A valine on one of the target's strands lies against the binder's first helix, offering both a greasy side chain and a backbone that can hydrogen bond. The target is a DUF302 domain-containing protein from Alphaproteobacteria, and the binder is an 88-residue minibinder. All structures here, and all verdicts on binding, are computed rather than measured.

Target: MQVIPSSQSFDKLVESLKTAIASHKMGLVTQACGSCGAKAQGYDIPGNFVAGVFRNDFARRLFAIHVPAGIEAPIRFYVTENADGTATLTYRLPSAIFAAYEVPALAPLGTELDEIFTAITKDAVK

Starting binder, our first working design: GSYEEEKRNLQIFFEIADAFEEKGDEEAIEIIKDEIVEELALSIYENHVNLDFEELVKNFEYGGGLTRKRAEIIAELVFDRLMELKNQ

Backbone model:
Amino acid sequence: MQVIPSSQSFDKLVESLKTAIASHKMGLVTQACGSCGAKAQGYDIPGNFVAGVFRNDFARRLFAIHVPAGIEAPIRFYVTENADGTATLTYRLPSAIFAAYEVPALAPLGTELDEIFTAITKDAVK
Amino acid sequence: GSYEEEKRNLQIFFEIADAFEEKGDEEAIEIIKDEIVEELALSIYENHVNLDFEELVKNFEYGGGLTRKRAEIIAELVFDRLMELKNQ
Repeated sequence: MQVIPSSQSFDKLVESLKTAIASHKMGLVTQACGSCGAKAQGYDIPGNFVAGVFRNDFARRLFAIHVPAGIEAPIRFYVTENADGTATLTYRLPSAIFAAYEVPALAPLGTELDEIFTAITKDAVK
Repeated sequence: GSYEEEKRNLQIFFEIADAFEEKGDEEAIEIIKDEIVEELALSIYENHVNLDFEELVKNFEYGGGLTRKRAEIIAELVFDRLMELKNQ
């Protein structure tokens, strides 16, 4: 699991993450703001945001190699607000996720996605 | 979201891309404009704090593998519906 602190506020890190996903030509397939949902129900909780990230061509490759591993797409970024008002970006490396399936053909795809997710992370946290 | 929501959203990106590739733009729009647009707009509305039009275009272009023009068409339909939901 990759846990990357940032000096940015929760809102700023979420914005930077979305920008980085797009600049690396990945799709933001799903997203959810858990803290926004809680606030709508009357509960104030620290910032909580999930982004599901993938792209159709990578998904086709994944399914062609090993359909059961398709449960892992889209792969998630997680943004949480720290007590001091900064935010943390968390994700699991795609290679680590796919390694659990013990299918050697997944490894090149995992490595390729690791490079993309790492680059997104570096741009998001500045 | 839920696992089912995440898988449905990914499937929708495939369905949109397939519709454009198999049917051409006019027929693809007819297939997409009602149920698929509604599902996406509701998902975005229920799960997003903030989303601008260009961000939505890029999601379809990159996530769906669509040309920029096709991504703009779908994004406009979804964005218009999203704004209706926000103004309820």

When it comes to glutamine in place of Phe13, tryptophan in place of Phe14 and tryptophan in place of Tyr62, predicted binding gets worse. The helix 1 phenylalanines cover the target's Val29 and Phe63, respectively, while Tyr62 in helix 3 rests on its Ala22, Lys25 and Met26. No reliable pose emerges, so lost hydrophobic contact and crowding are only guesses.

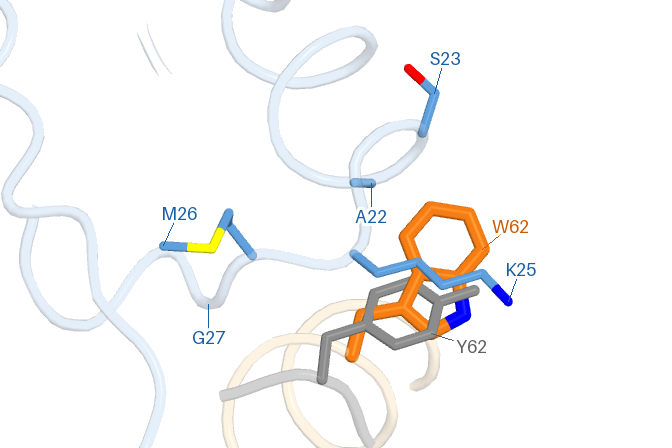
Tryptophan in place of Tyr62, overlaid on the earlier pose near target Ala22, Lys25 and Met26, with the old side chain gray, the new orange and the target blue. Throughout, dashed lines are the polar contacts of just the one model drawn; the text follows the consensus of the predictions, so the two can differ.

Aspartate in place of Glu6, glutamate in place of Phe14 and phenylalanine in place of Glu55 are together predicted to be unfavorable for binding. Glu6 (helix 1) and Glu55 (helix 3) originally form salt bridges with the target's Arg76 and Lys18. The new placement is uncertain, but phenylalanine cannot pair with lysine that way, and glutamate seems ill suited to the target's Phe63.

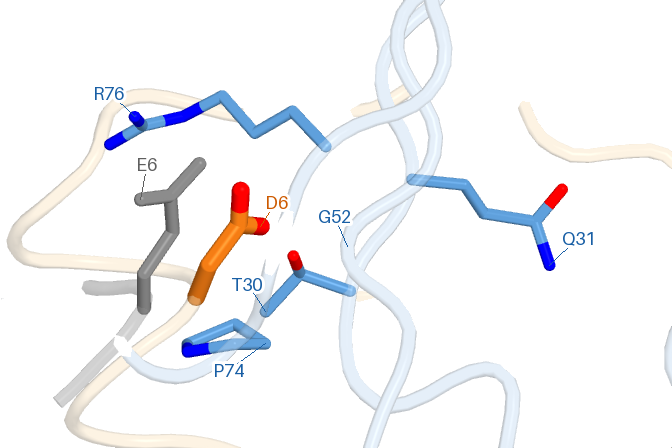
Aspartate in place of Glu6, overlaid on the earlier pose near target Thr30, Pro74 and Arg76.

Next, leucine in place of Glu6 and isoleucine in place of Val49: modelled binding deteriorates versus the working design. Val49, in a loop, has no steady contact to lose, so I suspect the missing charge opposite the target's Arg76, though no dependable structure confirms it.

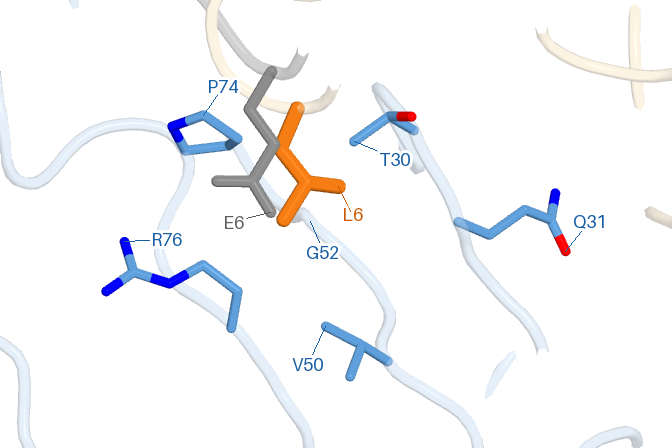
Leucine in place of Glu6, near target Thr30, Pro74 and Arg76.

Carrying glutamine in place of Leu10, leucine in place of Glu55 and leucine in place of Tyr62, the binder is expected to hold the target more weakly. Leu10, in helix 1, sits against the target's Val29 and Ala73. The pose is unresolved, but adding polarity there while removing an acid and a ring elsewhere could all cost something.

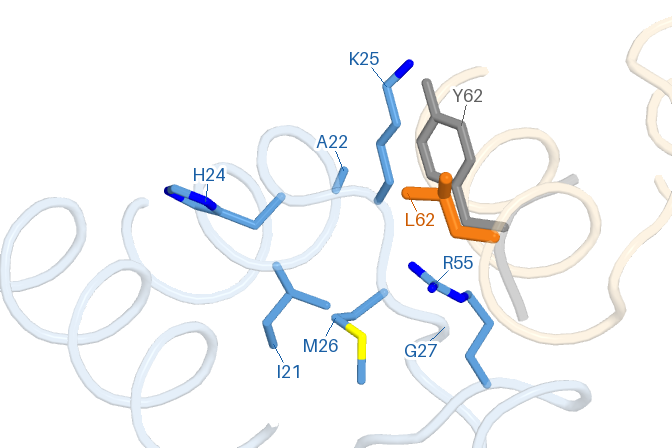
Leucine in place of Tyr62, overlaid on the earlier pose near target Ala22, Lys25 and Met26.

With valine in place of Tyr62 and glutamate in place of Gly63, predicted binding drops. Gly63, in helix 3, makes a backbone-to-backbone hydrogen bond with the target's Asn56. A side chain may obstruct that close approach, and valine has less reach than tyrosine, though neither can be placed with confidence.

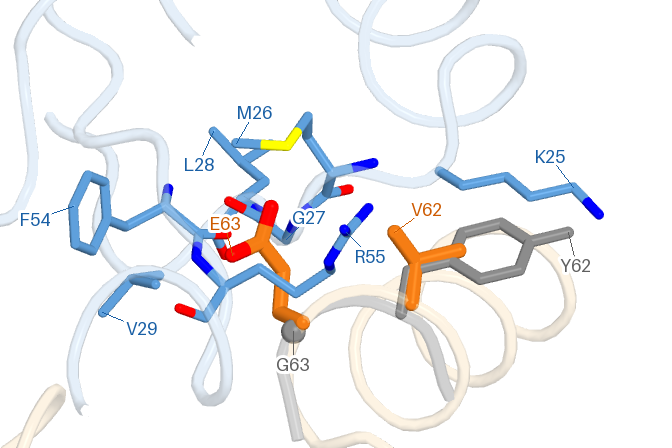
Valine in place of Tyr62 and glutamate in place of Gly63, overlaid on the earlier pose near target Lys25, Met26 and Arg55.

Combining tyrosine in place of Asn47, arginine in place of Tyr62 and tyrosine in place of Gly64 is unfavorable for computed binding. Asn47, in helix 2, touches the target's Ala32 and pairs backbones with its Cys33, while Gly64's backbone bonds to its Asn56. Bulky rings might disrupt these close contacts, but the model settles on no arrangement.

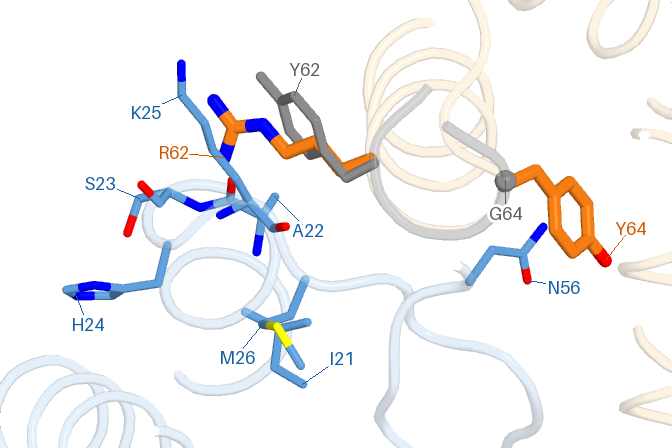
Arginine in place of Tyr62 and tyrosine in place of Gly64, overlaid on the earlier pose near target Lys25, Met26 and Asn56.

Now aspartate in place of Glu6 and serine in place of Asn59: predicted binding improves over the working design. Asp6 keeps the salt bridge to the target's Arg76 and adds a hydrogen bond to its Thr30. In helix 3, Ser59 bonds to the backbone of target Leu28, a residue asparagine only leaned on. The binder's Tyr3 also gains a bond to target Ile71's backbone, and Leu10 reaches target Pro74. Shorter polar side chains may let the surfaces settle together, though the credit cannot be divided. Both swaps enter the working design.

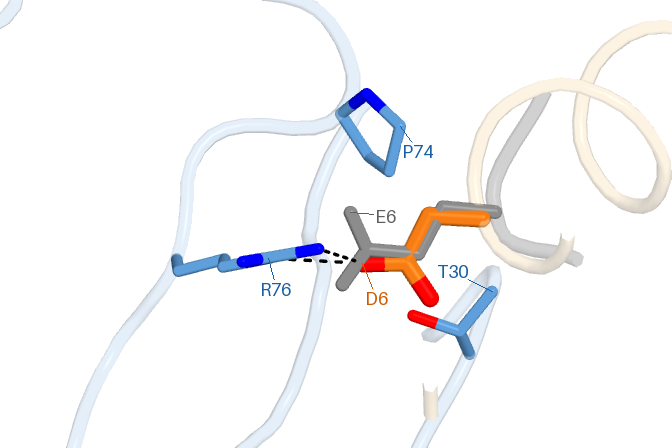
Aspartate in place of Glu6, beside target Thr30, Pro74 and Arg76.

Carrying serine in place of Asn47 and histidine in place of Lys58, the binder forms a weaker predicted interaction. The old side chains touch the target's Ala32 and, from helix 3, its Ala22. With no trustworthy pose, the contacts don't explain the decline.

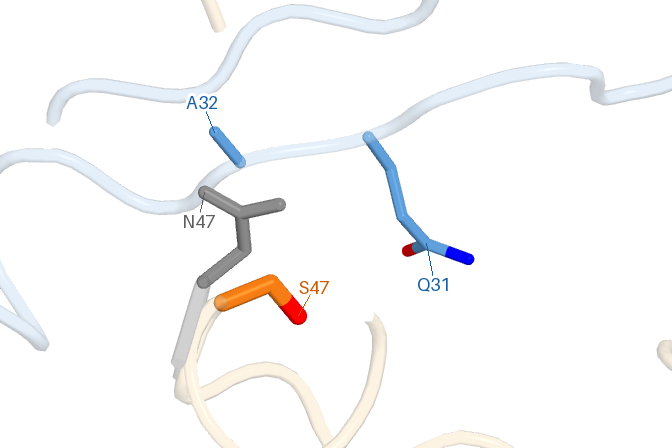
Serine in place of Asn47, near target Gln31 and Ala32.

As for isoleucine in place of Tyr3, asparagine in place of Leu10 and leucine in place of Ser59, predicted binding gets far worse. Tyr3, early in helix 1, and Ser59 both bond to target backbone, which hydrocarbon side chains cannot do, and asparagine brings polarity to a greasy patch. These are plausible causes, but the geometry is uncertain.

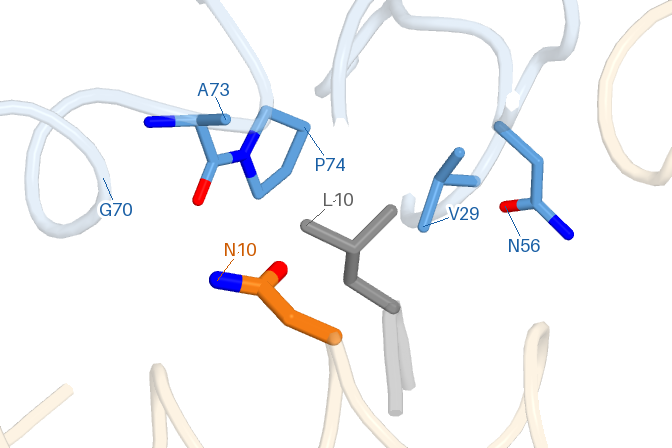
Asparagine in place of Leu10, overlaid on the earlier pose near target Val29, Ala73 and Pro74.

Valine in place of Leu10 with glycine in place of Phe13 is strongly unfavorable for modelled binding. Both original residues cover the target's Val29. No convincing complex results; shrinking both probably leaves a gap, and glycine may also loosen the helix.

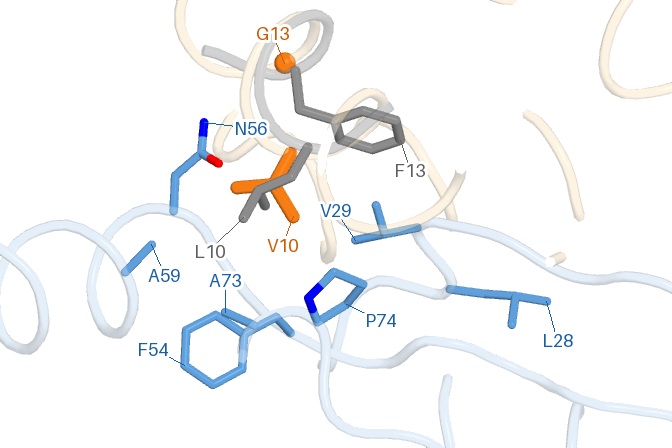
Valine in place of Leu10 and glycine in place of Phe13, overlaid on the earlier pose near target Val29, Asn56 and Pro74.

Then isoleucine in place of Leu10, leucine in place of Asn50 and isoleucine in place of Tyr62: expected binding deteriorates. Asn50, in the loop, bonds to the target's Lys18 through its own backbone, which leucine could also do. Branching near the backbone might spoil packing at the other positions, but there is no firm pose to inspect.

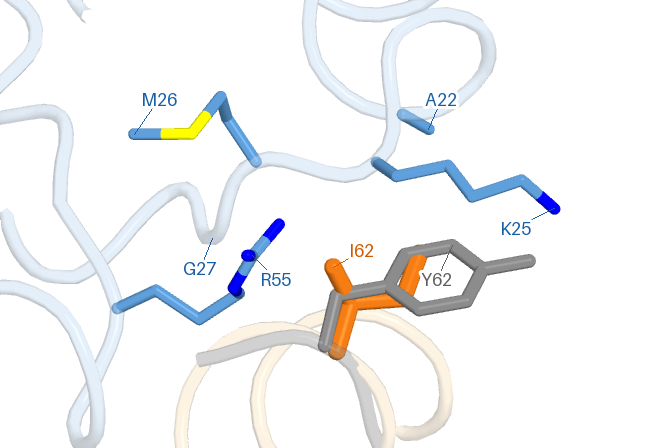
Isoleucine in place of Tyr62, near target Ala22, Lys25 and Met26.

Carrying leucine in place of Phe13, arginine in place of Glu55 and leucine in place of Lys58, the binder has a far weaker computed interaction. The docking is unclear, but arginine likely turns attraction to the target's Lys18 into repulsion, while the leucines alter packing on its Val29 and Ala22.

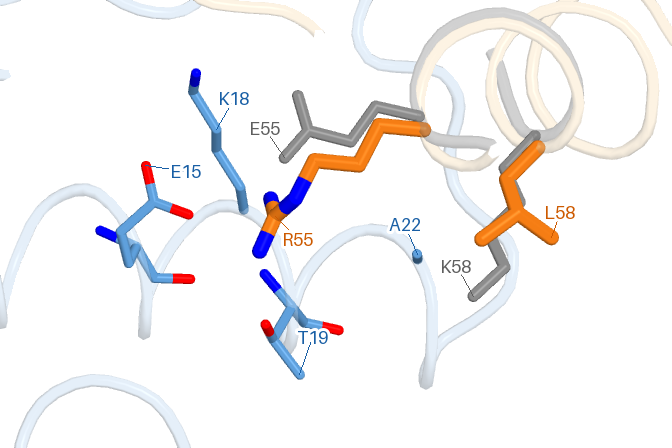
Arginine in place of Glu55 and leucine in place of Lys58, overlaid on the earlier pose near target Lys18 and Ala22.

With glutamate in place of Tyr3, tryptophan in place of Phe13 and asparagine in place of Leu51, predicted binding falls sharply. Leu51, in the loop, only grazes the target's Gln31. Lacking a credible structure, I would suspect the ring lost from target Ile71 or extra bulk over target Val29.

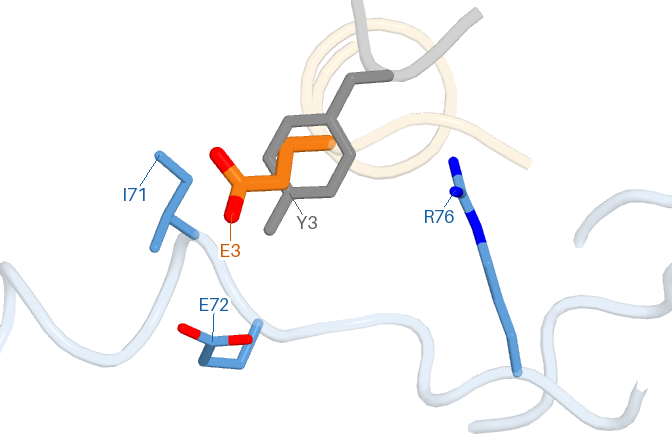
Glutamate in place of Tyr3, overlaid on the earlier pose near target Ile71, Glu72 and Arg76.

Glutamine in place of Lys7 with isoleucine in place of Phe14 is strongly favorable for predicted binding. Lys7, in helix 1, bonds to the backbone of the target's Gly70 and Ala73, whereas Gln7 merely brushes that region. Ile14 keeps target Asn56 and Phe63 but releases Ala59 and Arg60. Meanwhile the binder's Leu10 gains target Phe54 and Ala59, and its Asp18 forms a salt bridge with target Arg60. Perhaps removing the ring lets the helix seat better, though neither swap is tested alone. Asp6 loses its hydrogen bond to target Thr30, and Lys58 leaves target Ala22. Both swaps carry forward.

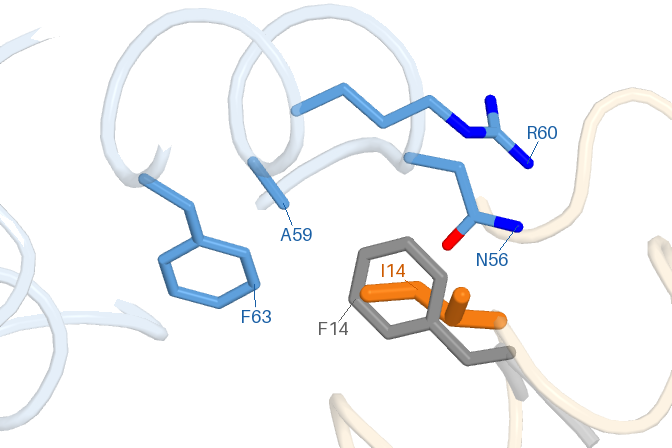
Isoleucine in place of Phe14, near target Asn56, Ala59, Arg60 and Phe63.

Next, glutamate in place of Asp6, leucine in place of Ile14 and leucine in place of Ala19: modelled binding deteriorates greatly versus the working design. Ala19, in helix 1, has no lasting contact, and glutamate retains the charge facing target Arg76. Leucine's shape may fit target Phe63 poorly, but the pose is too uncertain to tell.

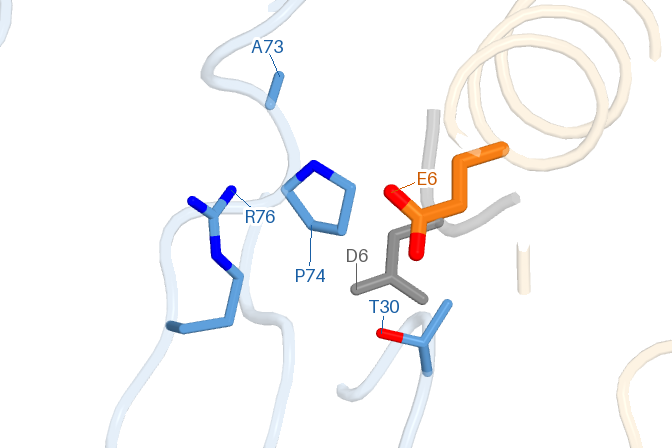
Glutamate in place of Asp6, near target Thr30, Pro74 and Arg76.

Carrying tryptophan in place of Asn9 and aspartate in place of Glu55, the binder is predicted to interact far more weakly. Asn9, in helix 1, lies on the target's Thr30, where tryptophan may be too large. Aspartate may fall short of Glu55's partners, target Lys18 and Gln31. Neither idea can be checked against a reliable pose.

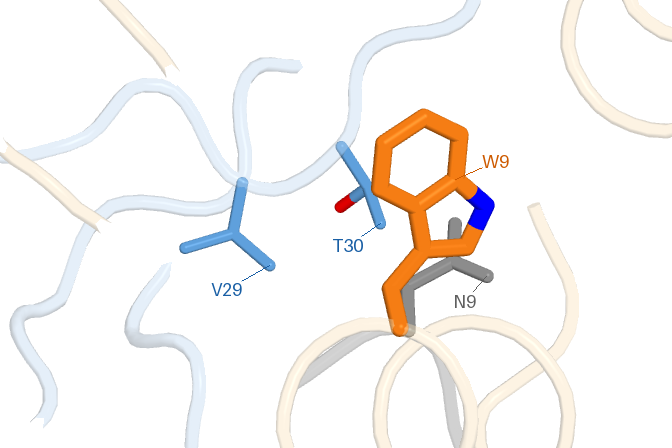
Tryptophan in place of Asn9, near target Val29 and Thr30.

When it comes to glutamate in place of Asp6, leucine in place of Ile14 and lysine in place of Glu61, expected binding gets far worse, with no clear docking. Glu61, in helix 3, makes no consistent contact. The swaps at 6 and 14 have now fared badly with different companions, which casts suspicion on that pair without separating its members.

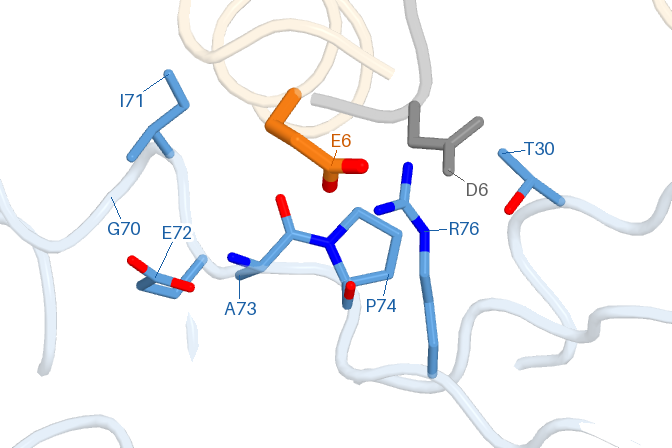
Glutamate in place of Asp6, overlaid on the earlier pose near target Thr30, Pro74 and Arg76.

Tyrosine in place of Gln7, arginine in place of Leu10 and aspartate in place of Gly64 are very unfavorable for computed binding. The complex is poorly defined, but arginine would push a charge among the target's Val29, Phe54 and Pro74, and the other swaps may crowd its Ile71 and Asn56.

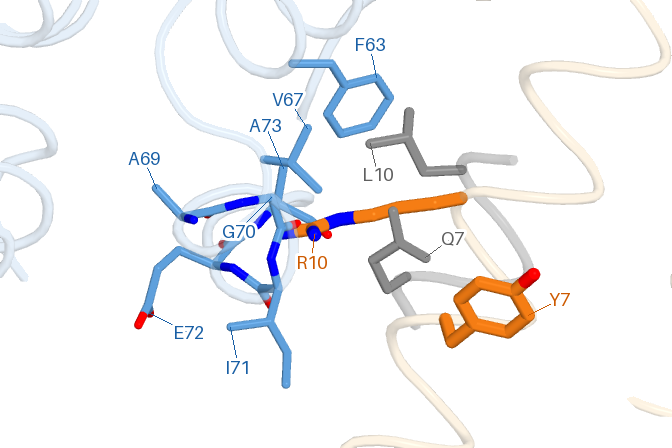
Tyrosine in place of Gln7 and arginine in place of Leu10, overlaid on the earlier pose near target Phe63, Ile71 and Ala73.

Now glutamate in place of Asp6, methionine in place of Leu10 and valine in place of Leu51: predicted binding improves over the working design. Glu6 keeps aspartate's contacts, and Val51 still only skims target Gln31. Met10 retains all of leucine's partners and adds target Asn56, which Ile14 releases; its flexible, unbranched chain plausibly fits this hollow better. The binder's Gln7 gains bonds to the backbone of target Ile71 and Ala73, and Asn9 to that of Val29. All these swaps are kept. Glutamate is evidently tolerated at 6, making Leu14 the likelier culprit earlier.

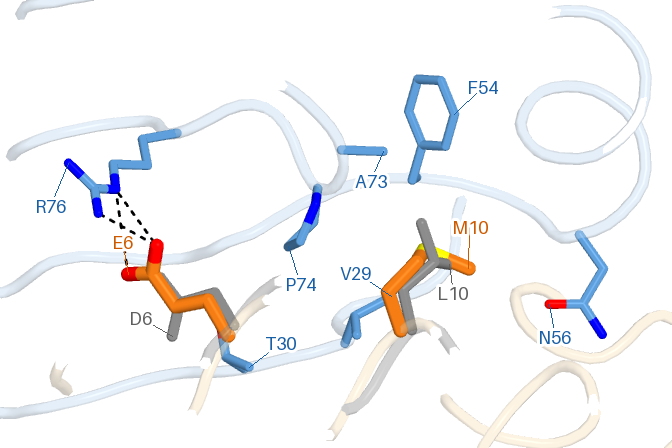
Methionine in place of Leu10 and glutamate in place of Asp6, near target Val29, Phe54, Asn56 and Arg76.

This is the best design overall, with a confidently modelled interface and far better predicted binding than the start: GSYEEEQRNMQIFIEIADAFEEKGDEEAIEIIKDEIVEELALSIYENHVNVDFEELVKSFEYGGGLTRKRAEIIAELVFDRLMELKNQ

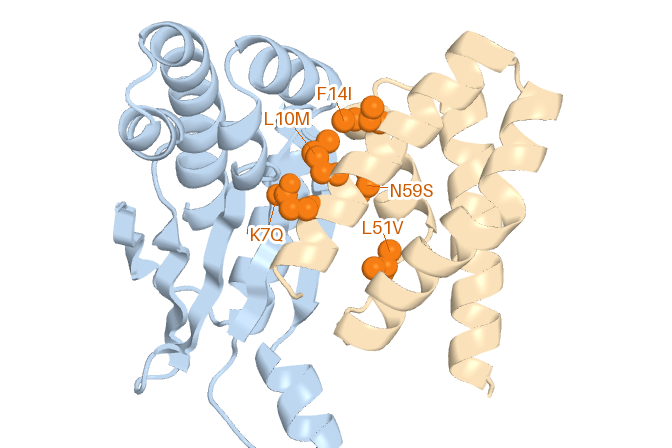
The final complex, target pale blue and binder pale orange, with side chains that differ from the start as orange spheres.

For this target, the predictions favor a hydrophobic face on binder helix 1: flexible methionine at 10 amid the target's Val29, Phe54, Ala73 and Pro74, phenylalanine at 13 over its Val29, and isoleucine at 14 against its Phe63. Around that, they favor acids at binder positions 6, 18 and 55, facing target Arg76, Arg60 and Lys18. The binder's Tyr3, Gln7, Asn9, Asn47 and Ser59 supply hydrogen bonds to target backbone, Tyr62 covers target Ala22, Lys25 and Met26, and glycines at 63 and 64 approach target Asn56.

The predictions argue against polar or charged residues at 10, leucine at 14, removing the acids at 6 or 55, replacing the rings at 3, 13 or 62, and adding bulk at 9 or the glycines. Since every swap came with others, these are leanings rather than rules proven position by position.